Mutations in an antibody Fv modelled against a RelE/ParE family toxin

Target, a type II toxin-antitoxin system RelE/ParE family toxin from the Chryseobacterium group: MFQIEWSVTASKQRAIALEFWIEHNKSQTYSKKIFKESLRFEKLLVKNPFLGQITDFYEVRRVLILKNFSMYYKILNNLILIVAFRDNRRNPNNLEIDK

Starting Fv, heavy and light variable domains: VH: EVQLQQSGPDLVKPGASVKISCKTSGYISIETALHWVKQSHGKSLEWIGGIVLGIGYTSYNQKFKDKATMTVDKSSSTGYMELRSLTSEDSAVYYCTRVDGIFGRSVYFAYWGQGTLVTVSS VL: DIQMTQTTSSLSASLGDRVTITCSASQGIGRNLNWYQQKPDGTVKLLIYYTSNLQSGVPSRFSGSGSGTDYSLTISNLEPEDIATYYCQQSTIYTSTFGGGTKLEIK

Modelled complex:
């Protein structure tokens, strides 16, 4: 069975997105949805690791969260490693992956 | 320094409800979570659920989803757990724990409160 | 549901002994395995997280190992303060399961 892990970089990127949308909206509601959807996609990826679209990065796949966020991952044996989380509206071409 | 201070012991009647508090200190991030753990006398630790303080996301052990309700008051850095429809099987020590982040998929309970004894008398 | 089994419920050892406490999971959990110490007064603290990482402030005589379904907590030089019950735990944001505990007593 596949296991899910988040890189330090991906965890920080998600946290930054959650904090931004709380401040922007003056409400936690949207950030709660973002967080919840990222967890739902973890479960989907465990069941279907190849669900995400292939990207230009070597062995990195991507799924869309709420249309506007990208969750990037690698498949390593029985591990799904989340390597980046991006708010597509704010940083469409700036992707950092944990080294 | 992270500290967890729980409310004092409660003696309650069957059918009533009780609300336990857990106040935390130190730096709190968007992903800081409080978790609740039950221990009946002479028994193992049993996870009840957790709540992410910054966003209010909750996760419950299915066994407790109809028994427990977790809430937070961000302004006082305090979490609450309400137990309803109490029976003698709910008599236990209830611990709150704090998680400041996730290491991989693992959630480890780095900080523990002192425990709150709930006694349901018949 | 993942079940955590600590087959030994009670263990006696002498001061200075090397003590090993075991824990098994009903299915593979990778390295998602934590160890806790509960003192007789009820105080609980984290010892080891993610199979082998020593929590800050925990003496180096404690160590953890294992993989897949089988895990161990080792105390290399038993001291009087180690009288406690030791629990293993697997935990994610979705679920958490504790083992039944191993009560350690000193002869």
């Amino acid at each position: 069975m596949f296991q899910i892990e988040w890189s330090v970089t991906a965890s920080k990127q998600r946290a930054i997105a959650l904090e931004f949308w709380i401040e922007h909206n003056k409400s936690q509601t949207y950030s709660k949805k973002i967080f919840k959807e990222s967890l739902r996609f973890e479960k989907l990826l465990v069941k279907n690791p190849f669900l995400g679209q292939i990207t230009d990065f070597y062995e990195v796949r991507r799924v869309l969260i709420l249309k506007n966020f990208s969750m990037y991952y690698k498949i390593l044996n029985n591990l799904i490693l989340i390597v980046a989380f991006r708010d597509n509206r704010r940083n469409p071409n700036n992707l950092e992956i944990d080294k | 320094e992270v500290q967890l201070q729980q409310s004092g012991p409660d003696l309650v009647k069957p059918g009533a409800s009780v609300k336990i508090s857990c106040k935390t200190s130190g730096y709190i991030s968007i992903e800081t979570a409080l978790h609740w753990v039950k221990q009946s006398h002479g028994k193992s630790l049993e996870w009840i659920g957790g709540i992410v303080l910054g966003i209010g996301y909750t996760s419950y052990n299915q066994k407790f989803k109809d028994k427990a309700t977790m809430t937070v008051d961000k302004s006082s850095s305090t979490g609450y757990m309400e137990l309803r429809s109490l029976t003698s099987e709910d008599s236990a020590v209830y611990y709150c724990t704090r998680v400041d982040g996730i290491f991989g998929r693992s959630v480890y309970f780095a900080y523990w409160g002192q425990g709150t004894l709930v006694t349901v008398s018949s | 549901d993942i079940q955590m089994t600590q087959t030994t419920s009670s263990l006696s050892a002498s001061l200075g002994d090397r003590v090993t406490i075991t824990c098994s999971a009903s299915q593979g959990i990778g390295r998602n395995l934590n160890w806790y110490q509960q003192k007789p007064d009820g105080t609980v603290k984290l010892l080891i997280y993610y199979t082998s990482n020593l929590q800050s402030g925990v003496p180096s005589r404690f160590s953890g190992s294992g993989s897949g379904t089988d895990y161990s907590l080792t105390i290399s030089n038993l001291e009087p303060e180690d009288i406690a019950t030791y629990y293993c735990q697997q935990s994610t944001i979705y679920t958490s399961t504790f083992g039944g505990g191993t009560k350690l007593e000193i002869k």

The site comprised two helical stretches of the target, around Arg14 to Ile22 and Gln28 to Lys43, and a strand near its N-terminus. All structures and binding outcomes here were computed, and no affinity measurement supports them. Residues are numbered sequentially along each chain, with those of the antibody marked heavy or light. Each variant was made from and compared with the reference, the best design up to that point.

1. Light p.Tyr94Lys replaced a CDR-L3 tyrosine that lay against target Leu39 and Lys43 and hydrogen-bonded to Glu42 and the Leu39 backbone. Computed binding was essentially unchanged, and the starting design remained the reference. The lysine made no lasting contact, suggesting that the tyrosine's interactions had contributed little overall.

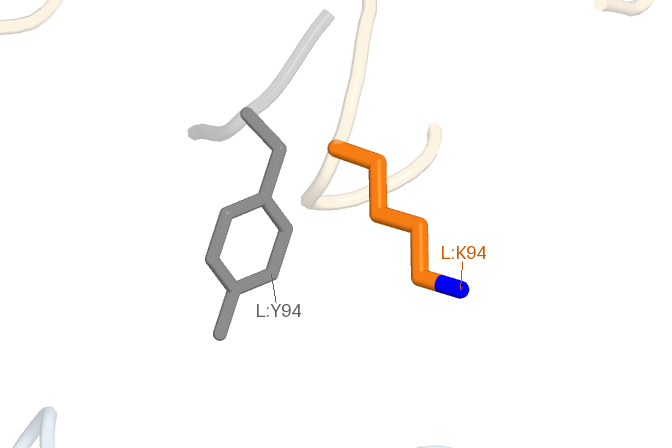
Light p.Tyr94Lys, with the old side chain gray and the new one orange; target residues, blue in the close-ups, are too distant to appear here. In every panel, a dashed line is a polar contact in that particular model; the text follows the consensus of the predictions, so the two can differ.

2. Heavy p.Arg105Phe put an aromatic ring in place of a CDR-H3 arginine that rested against target Ile4. The variant was a far poorer predicted binder and was dropped. It could not be placed reliably on the target, so no contacts explain the result; a rigid ring may have fitted this loop badly.

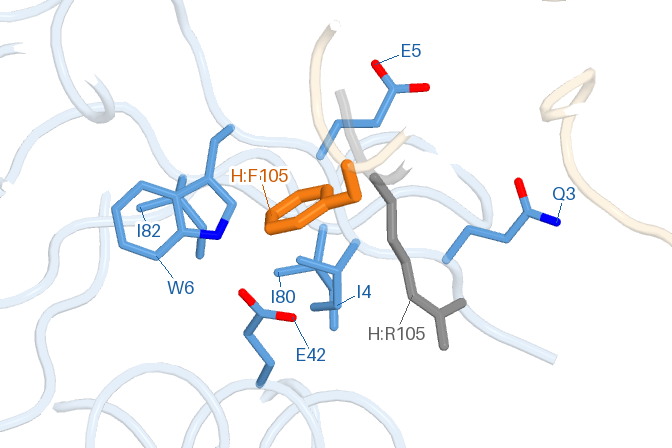
Heavy p.Arg105Phe, overlaid on the reference pose near target Ile4, Glu5 and Trp6.

3. Heavy p.Ile30Asn altered a CDR-H1 residue nestled among target Ala15, Leu18, Glu19 and Ile22. Computed binding went down sharply, and the mutation was discarded. The modelled complex was uncertain, but a polar amide would probably cover this largely hydrophobic helix surface less well than isoleucine.

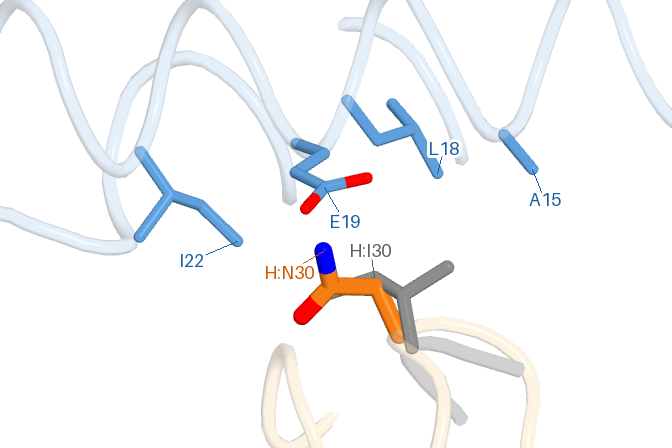
Heavy p.Ile30Asn beside target Ala15, Leu18, Glu19 and Ile22.

4. Heavy p.Glu31Gln removed the charge from a CDR-H1 residue that formed a salt bridge with target Arg14. The variant came out ahead in the prediction and became the reference. The glutamine hydrogen-bonded to target Arg14 and Ser11, including the Ser11 backbone, and lay against Ala15 and Leu18; heavy Tyr57 also gained contact with target Lys32. An amide both donates and accepts hydrogen bonds and is easier to bury than a carboxylate, which probably suited this partly nonpolar spot.

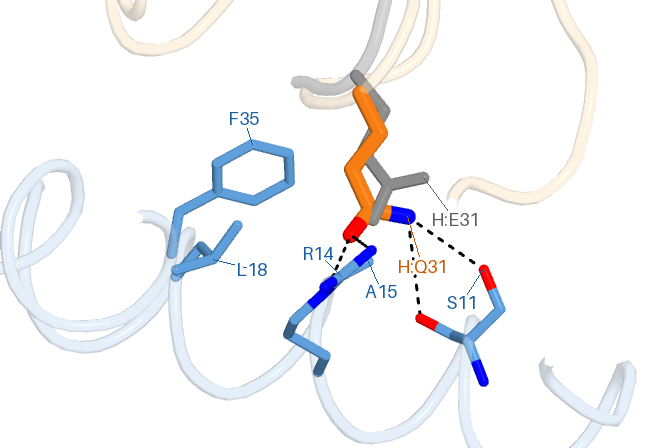
Heavy p.Glu31Gln with target Ser11, Arg14, Ala15 and Leu18.

5. Heavy p.Ile30Tyr + p.Ile55Gln + p.Phe103Trp + p.Arg105His changed all three heavy-chain CDRs. In the reference, heavy Ile30 covered the patch around target Leu18, heavy Ile55 touched target Leu18 and Phe35, heavy Phe103 touched target Phe35, and heavy Arg105 now formed a salt bridge with target Glu5. The combination underperformed badly in silico and was set aside. No dependable binding mode emerged, and the loss could not be assigned to any one mutation.

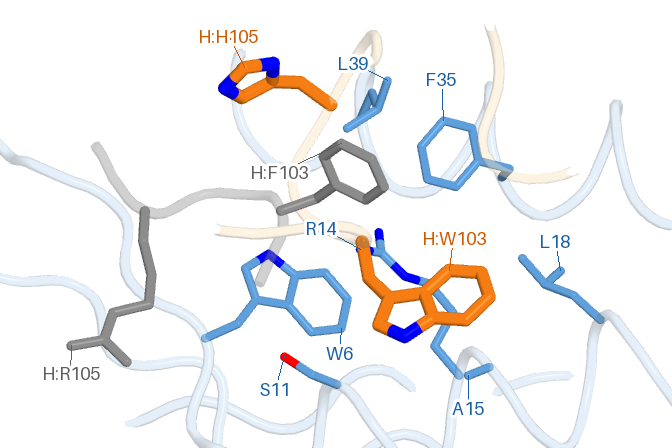
Heavy p.Phe103Trp and p.Arg105His, with target residues including Trp6, Arg14 and Phe35.

6. Heavy p.Arg105Val substituted a short, branched side chain for the arginine paired with target Glu5. This variant fell far behind in the prediction and was not kept. Its position on the target was unresolved. Valine cannot form the salt bridge, which may have mattered while the rest of the loop stayed as it was.

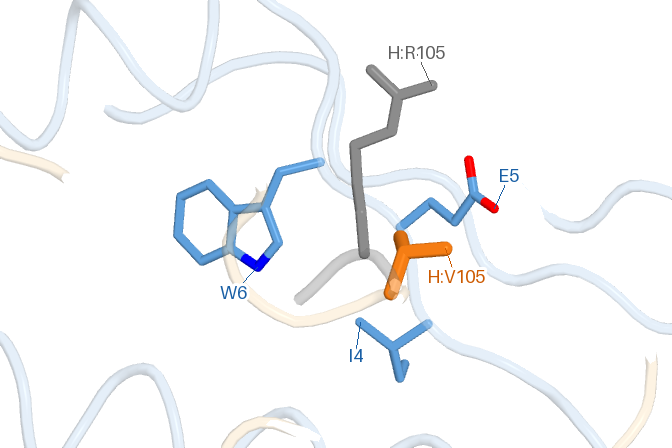
Heavy p.Arg105Val, overlaid on the reference pose beside target Ile4, Glu5 and Trp6.

7. Light p.Ile29Val shortened a CDR-L1 residue whose backbone hydrogen-bonded to target Gln3. Computed binding held about level, so the reference stood. The valine only grazed target Met1 and Gln3. Since the original contact ran through the backbone, the missing methyl group probably counted for little.

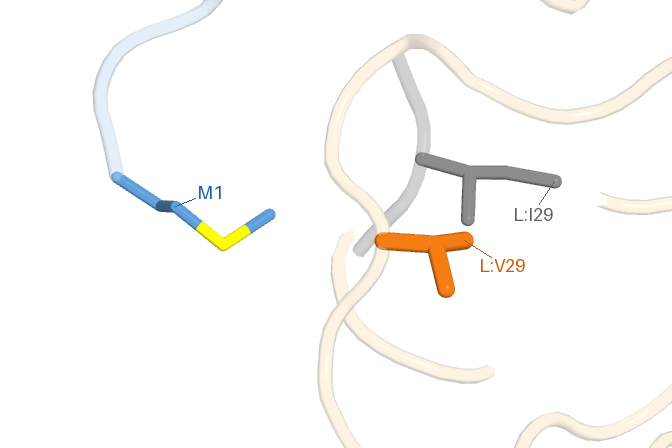
Light p.Ile29Val near target Met1.

8. Heavy p.Ile55Glu introduced a charge where a CDR-H2 isoleucine met target Leu18 and Phe35. The result was a much poorer predicted binder, which was rejected. No trustworthy arrangement of the complex was found, plausibly because a carboxylate is costly to bury between these hydrophobic residues.

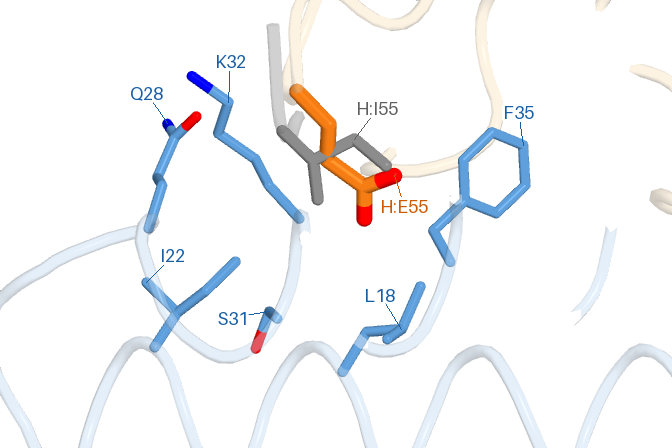
Heavy p.Ile55Glu among target Leu18, Gln28, Lys32 and Phe35.

9. Heavy p.Ile30Tyr + p.Gly54Ala + p.Gly56Phe was combined with light p.Tyr94Phe. Heavy Ile30 had covered target Ala15, Leu18, Glu19 and Ile22, while the CDR-H2 glycines had skimmed target Ile22 and Gln28 (heavy Gly54) or Gln28 and Lys32 (heavy Gly56). Light Tyr94 had contacted target Leu39, Glu42 and Lys43. Computed binding went down steeply, and none of the mutations was retained. The variant lacked a credible placement; crowding by the larger heavy-chain residues was possible, but no single cause was isolated.

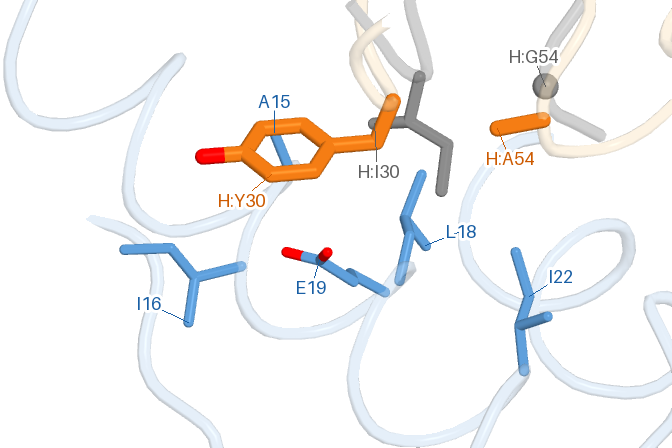
Heavy p.Ile30Tyr and p.Gly54Ala near target Ala15, Leu18, Glu19 and Ile22.

10. Heavy p.Phe103Ala + p.Arg105Val + p.Val107Gly, together with light p.Ile29Val, made each residue smaller. Heavy Phe103 had touched target Phe35, heavy Arg105 had paired with target Glu5, and heavy Val107 had made no persistent contact. The light Ile29 backbone had bonded to target Gln3. The variant outperformed the reference in silico and replaced it, carrying all four mutations forward. Heavy Ala103, heavy Val105 and light Val29 only brushed target Trp6, Phe35 and Gln3, respectively, and heavy Gly107 stayed clear. Light Arg31 took over the salt bridge to target Glu5, while light Ile93 lost contact with target Leu39. Heavy p.Arg105Val alone had been strongly unfavorable in the prediction, so its effect depended on context. A slimmer CDR-H3 may have settled differently and let the light chain reach the target's Glu5, but the credit belonged to the set as a whole.

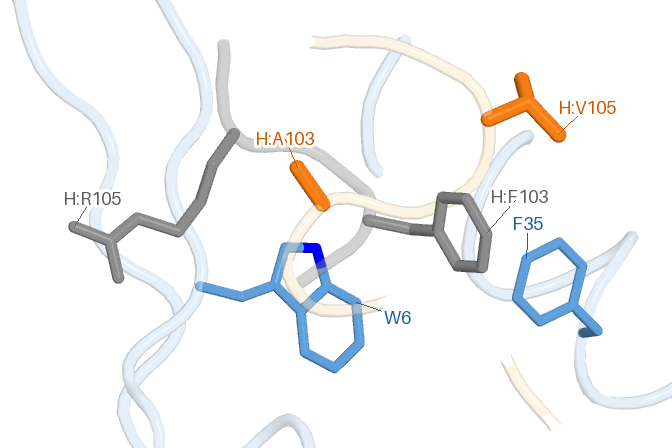
Heavy p.Arg105Val and p.Phe103Ala near target Trp6 and Phe35, with the old binder overlaid on the new pose.

11. Heavy p.Gly56Asp added an acidic side chain where the glycine had been in slight contact with target Gln28 and Lys32. The variant drew roughly even in the prediction and was not adopted. The aspartate hydrogen-bonded to target Gln28 and, through its backbone, to Lys32, but heavy Ile55 lost its backbone bond to target Gln28. These changes may have offset each other.

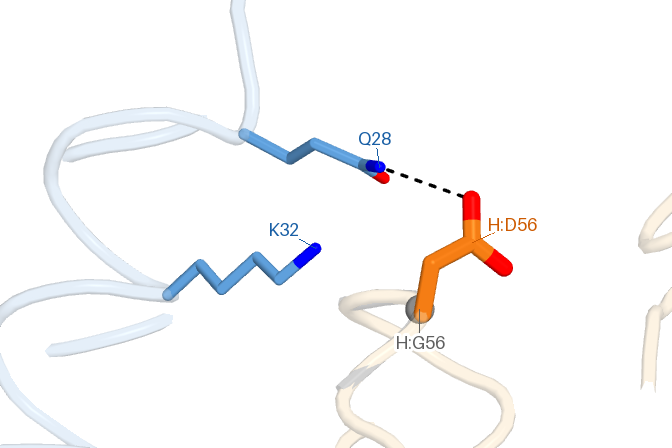
Heavy p.Gly56Asp with target Gln28 and Lys32.

12. Heavy p.Gly54Glu placed a long acidic side chain at the glycine bordering target Ile22 and Gln28. It underperformed by a wide margin in silico and was dropped. The glutamate formed a salt bridge with target Lys32, but the Fv shifted, moving heavy Ile30 from target Ala15, Glu19 and Ile22 to Gln28, Ser31 and Lys32. The new ion pair apparently did not repay the loss of the original fit.

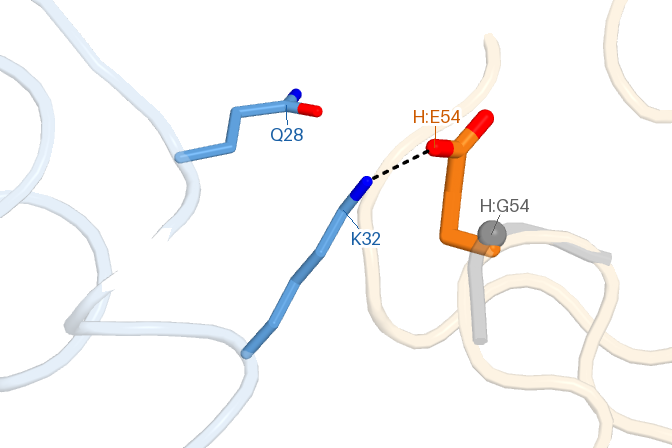
Heavy p.Gly54Glu with target Gln28 and Lys32, the old binder overlaid on the new pose.

13. Heavy p.Ile55Met exchanged one hydrophobic residue for another. In this reference, the isoleucine lay against target Lys32 and Phe35, with a backbone hydrogen bond to Gln28. The variant was a poorer predicted binder and was not kept. Methionine spread over target Leu18, Ser31, Lys32 and Phe35. The backbone bond to target Gln28 passed to heavy Gly54, and framework residue heavy Lys74 lost its own bond to that glutamine. The longer, more flexible side chain may have seated the loop less well despite its wider reach.

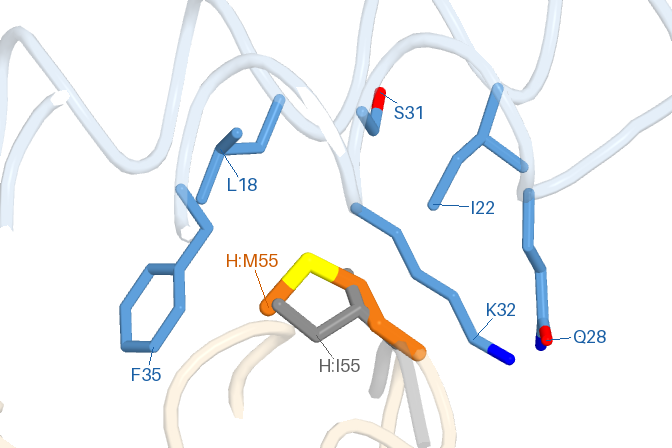
Heavy p.Ile55Met among target Leu18, Ser31, Lys32 and Phe35.

14. Heavy p.Gly54Asn put a neutral amide at the glycine beside target Ile22 and Gln28. Computed binding went down substantially, leaving the reference in place. The asparagine made only glancing contact with target Gln28 and Lys32, and the Fv again moved. Heavy Gln31 lost a hydrogen bond to target Ser11 and its contact with Ala15, and heavy Ile55 lost its backbone bond to target Gln28. Because charged and neutral replacements both displaced the Fv, the position probably needed glycine's small size or backbone freedom.

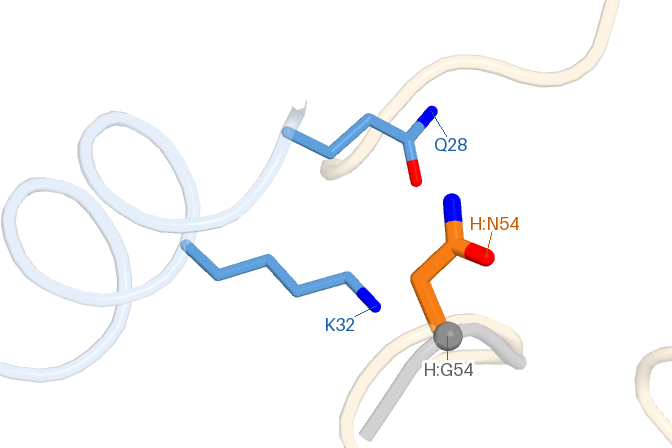
Heavy p.Gly54Asn near target Gln28 and Lys32, with the old binder overlaid on the new pose.

15. Heavy p.Ile55Tyr + p.Tyr57Trp + p.Gly101Ala + p.Gly104Met enlarged residues in CDR-H2 and CDR-H3. Heavy Ile55 had contacted target Gln28, Lys32 and Phe35, and heavy Tyr57 had lain along target Lys32, Phe35, Lys36 and Leu39; neither glycine had held a stable contact. The variant came out far behind in the prediction and was discarded. Its binding geometry was too uncertain to interpret, although the added bulk may have disturbed either loop.

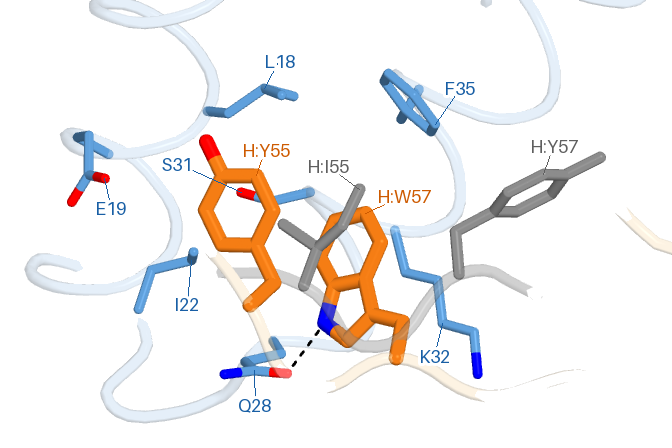
Heavy p.Ile55Tyr and p.Tyr57Trp, with target residues including Leu18, Lys32 and Phe35.

16. Light p.Tyr94Asp replaced the tyrosine, which by now rested only against target Lys43. This variant was a better predicted binder and became the reference. The aspartate formed a salt bridge with target Lys43, and light Ile93 regained contact with target Leu39, although heavy Tyr57 lost contact with target Lys32. Charge complementarity was the likely reason, consistent with lysine having brought no gain here in the starting design.

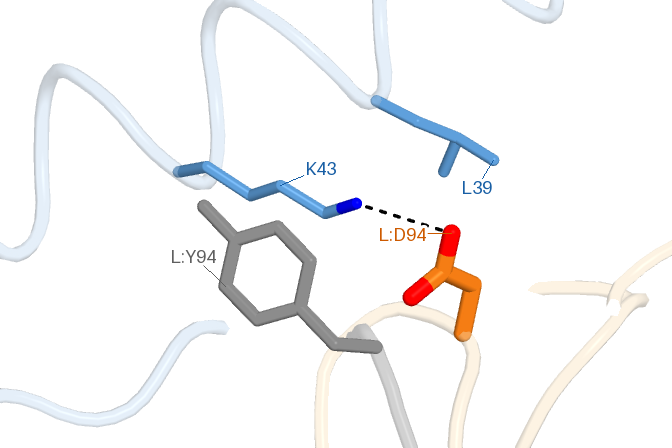
Light p.Tyr94Asp with target Leu39 and Lys43, the old binder overlaid on the new pose.

17. Heavy p.Tyr57Trp enlarged the ring lying along target Phe35, Lys36 and Leu39. Computed binding went down markedly, and the tyrosine was retained. Tryptophan touched target Lys32, Phe35 and Leu39 but no longer Lys36. Further away, light Gly28 lost its backbone bond to target Gln3, and light Ile93 lost contact with target Ile4. The larger ring may have nudged the light chain away from the target's strand.

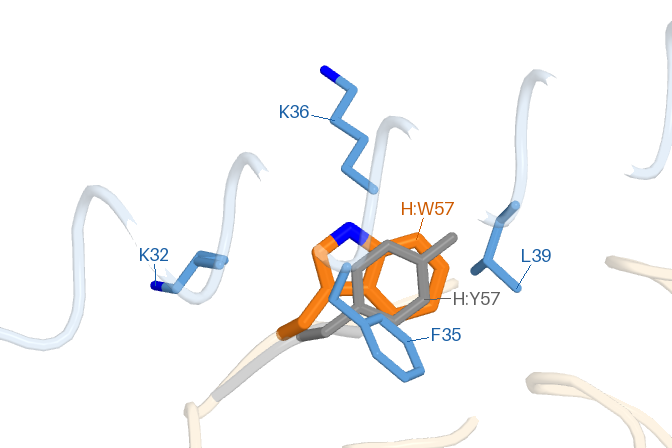
Heavy p.Tyr57Trp with target Lys32, Phe35, Lys36 and Leu39.

The best design was variant 16, a far better predicted binder than the starting Fv, with a confidently modelled interface. It carried heavy p.Glu31Gln + p.Phe103Ala + p.Arg105Val + p.Val107Gly and light p.Ile29Val + p.Tyr94Asp.

Final Fv: VH: EVQLQQSGPDLVKPGASVKISCKTSGYISIQTALHWVKQSHGKSLEWIGGIVLGIGYTSYNQKFKDKATMTVDKSSSTGYMELRSLTSEDSAVYYCTRVDGIAGVSGYFAYWGQGTLVTVSS VL: DIQMTQTTSSLSASLGDRVTITCSASQGVGRNLNWYQQKPDGTVKLLIYYTSNLQSGVPSRFSGSGSGTDYSLTISNLEPEDIATYYCQQSTIDTSTFGGGTKLEIK

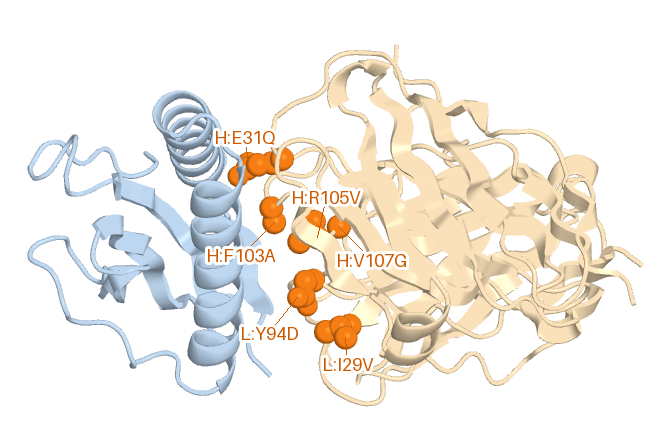
The final complex, with the target pale blue, the Fv pale orange and side chains that differ from the start as orange spheres.

The predictions favored closely fitting hydrophobic side chains on the target's helices: heavy Ile30 over target Ala15, Leu18 and Ile22, and heavy Val52, Ile55 and Tyr57 around target Phe35. Beside this core, they favored a neutral amide at heavy 31 for target Ser11 and Arg14, and an acid at light 94 for target Lys43. A slimmer CDR-H3 was favored as part of a combined change, with heavy Ile102 and Ala103 against target Trp6 and heavy Val105 against target Phe35 in the final model. There, light Arg31 paired with target Glu5, light Gly28 and Asn32 hydrogen-bonded to target Gln3, and light Ile93 contacted target Ile4 and Leu39, although these residues were never varied.

The predictions argued against asparagine at heavy 30, glutamate or methionine at heavy 55, tryptophan at heavy 57, replacing heavy Gly54, and removing heavy Arg105 on its own. New contacts tended to improve computed binding only when the surrounding fit was largely preserved.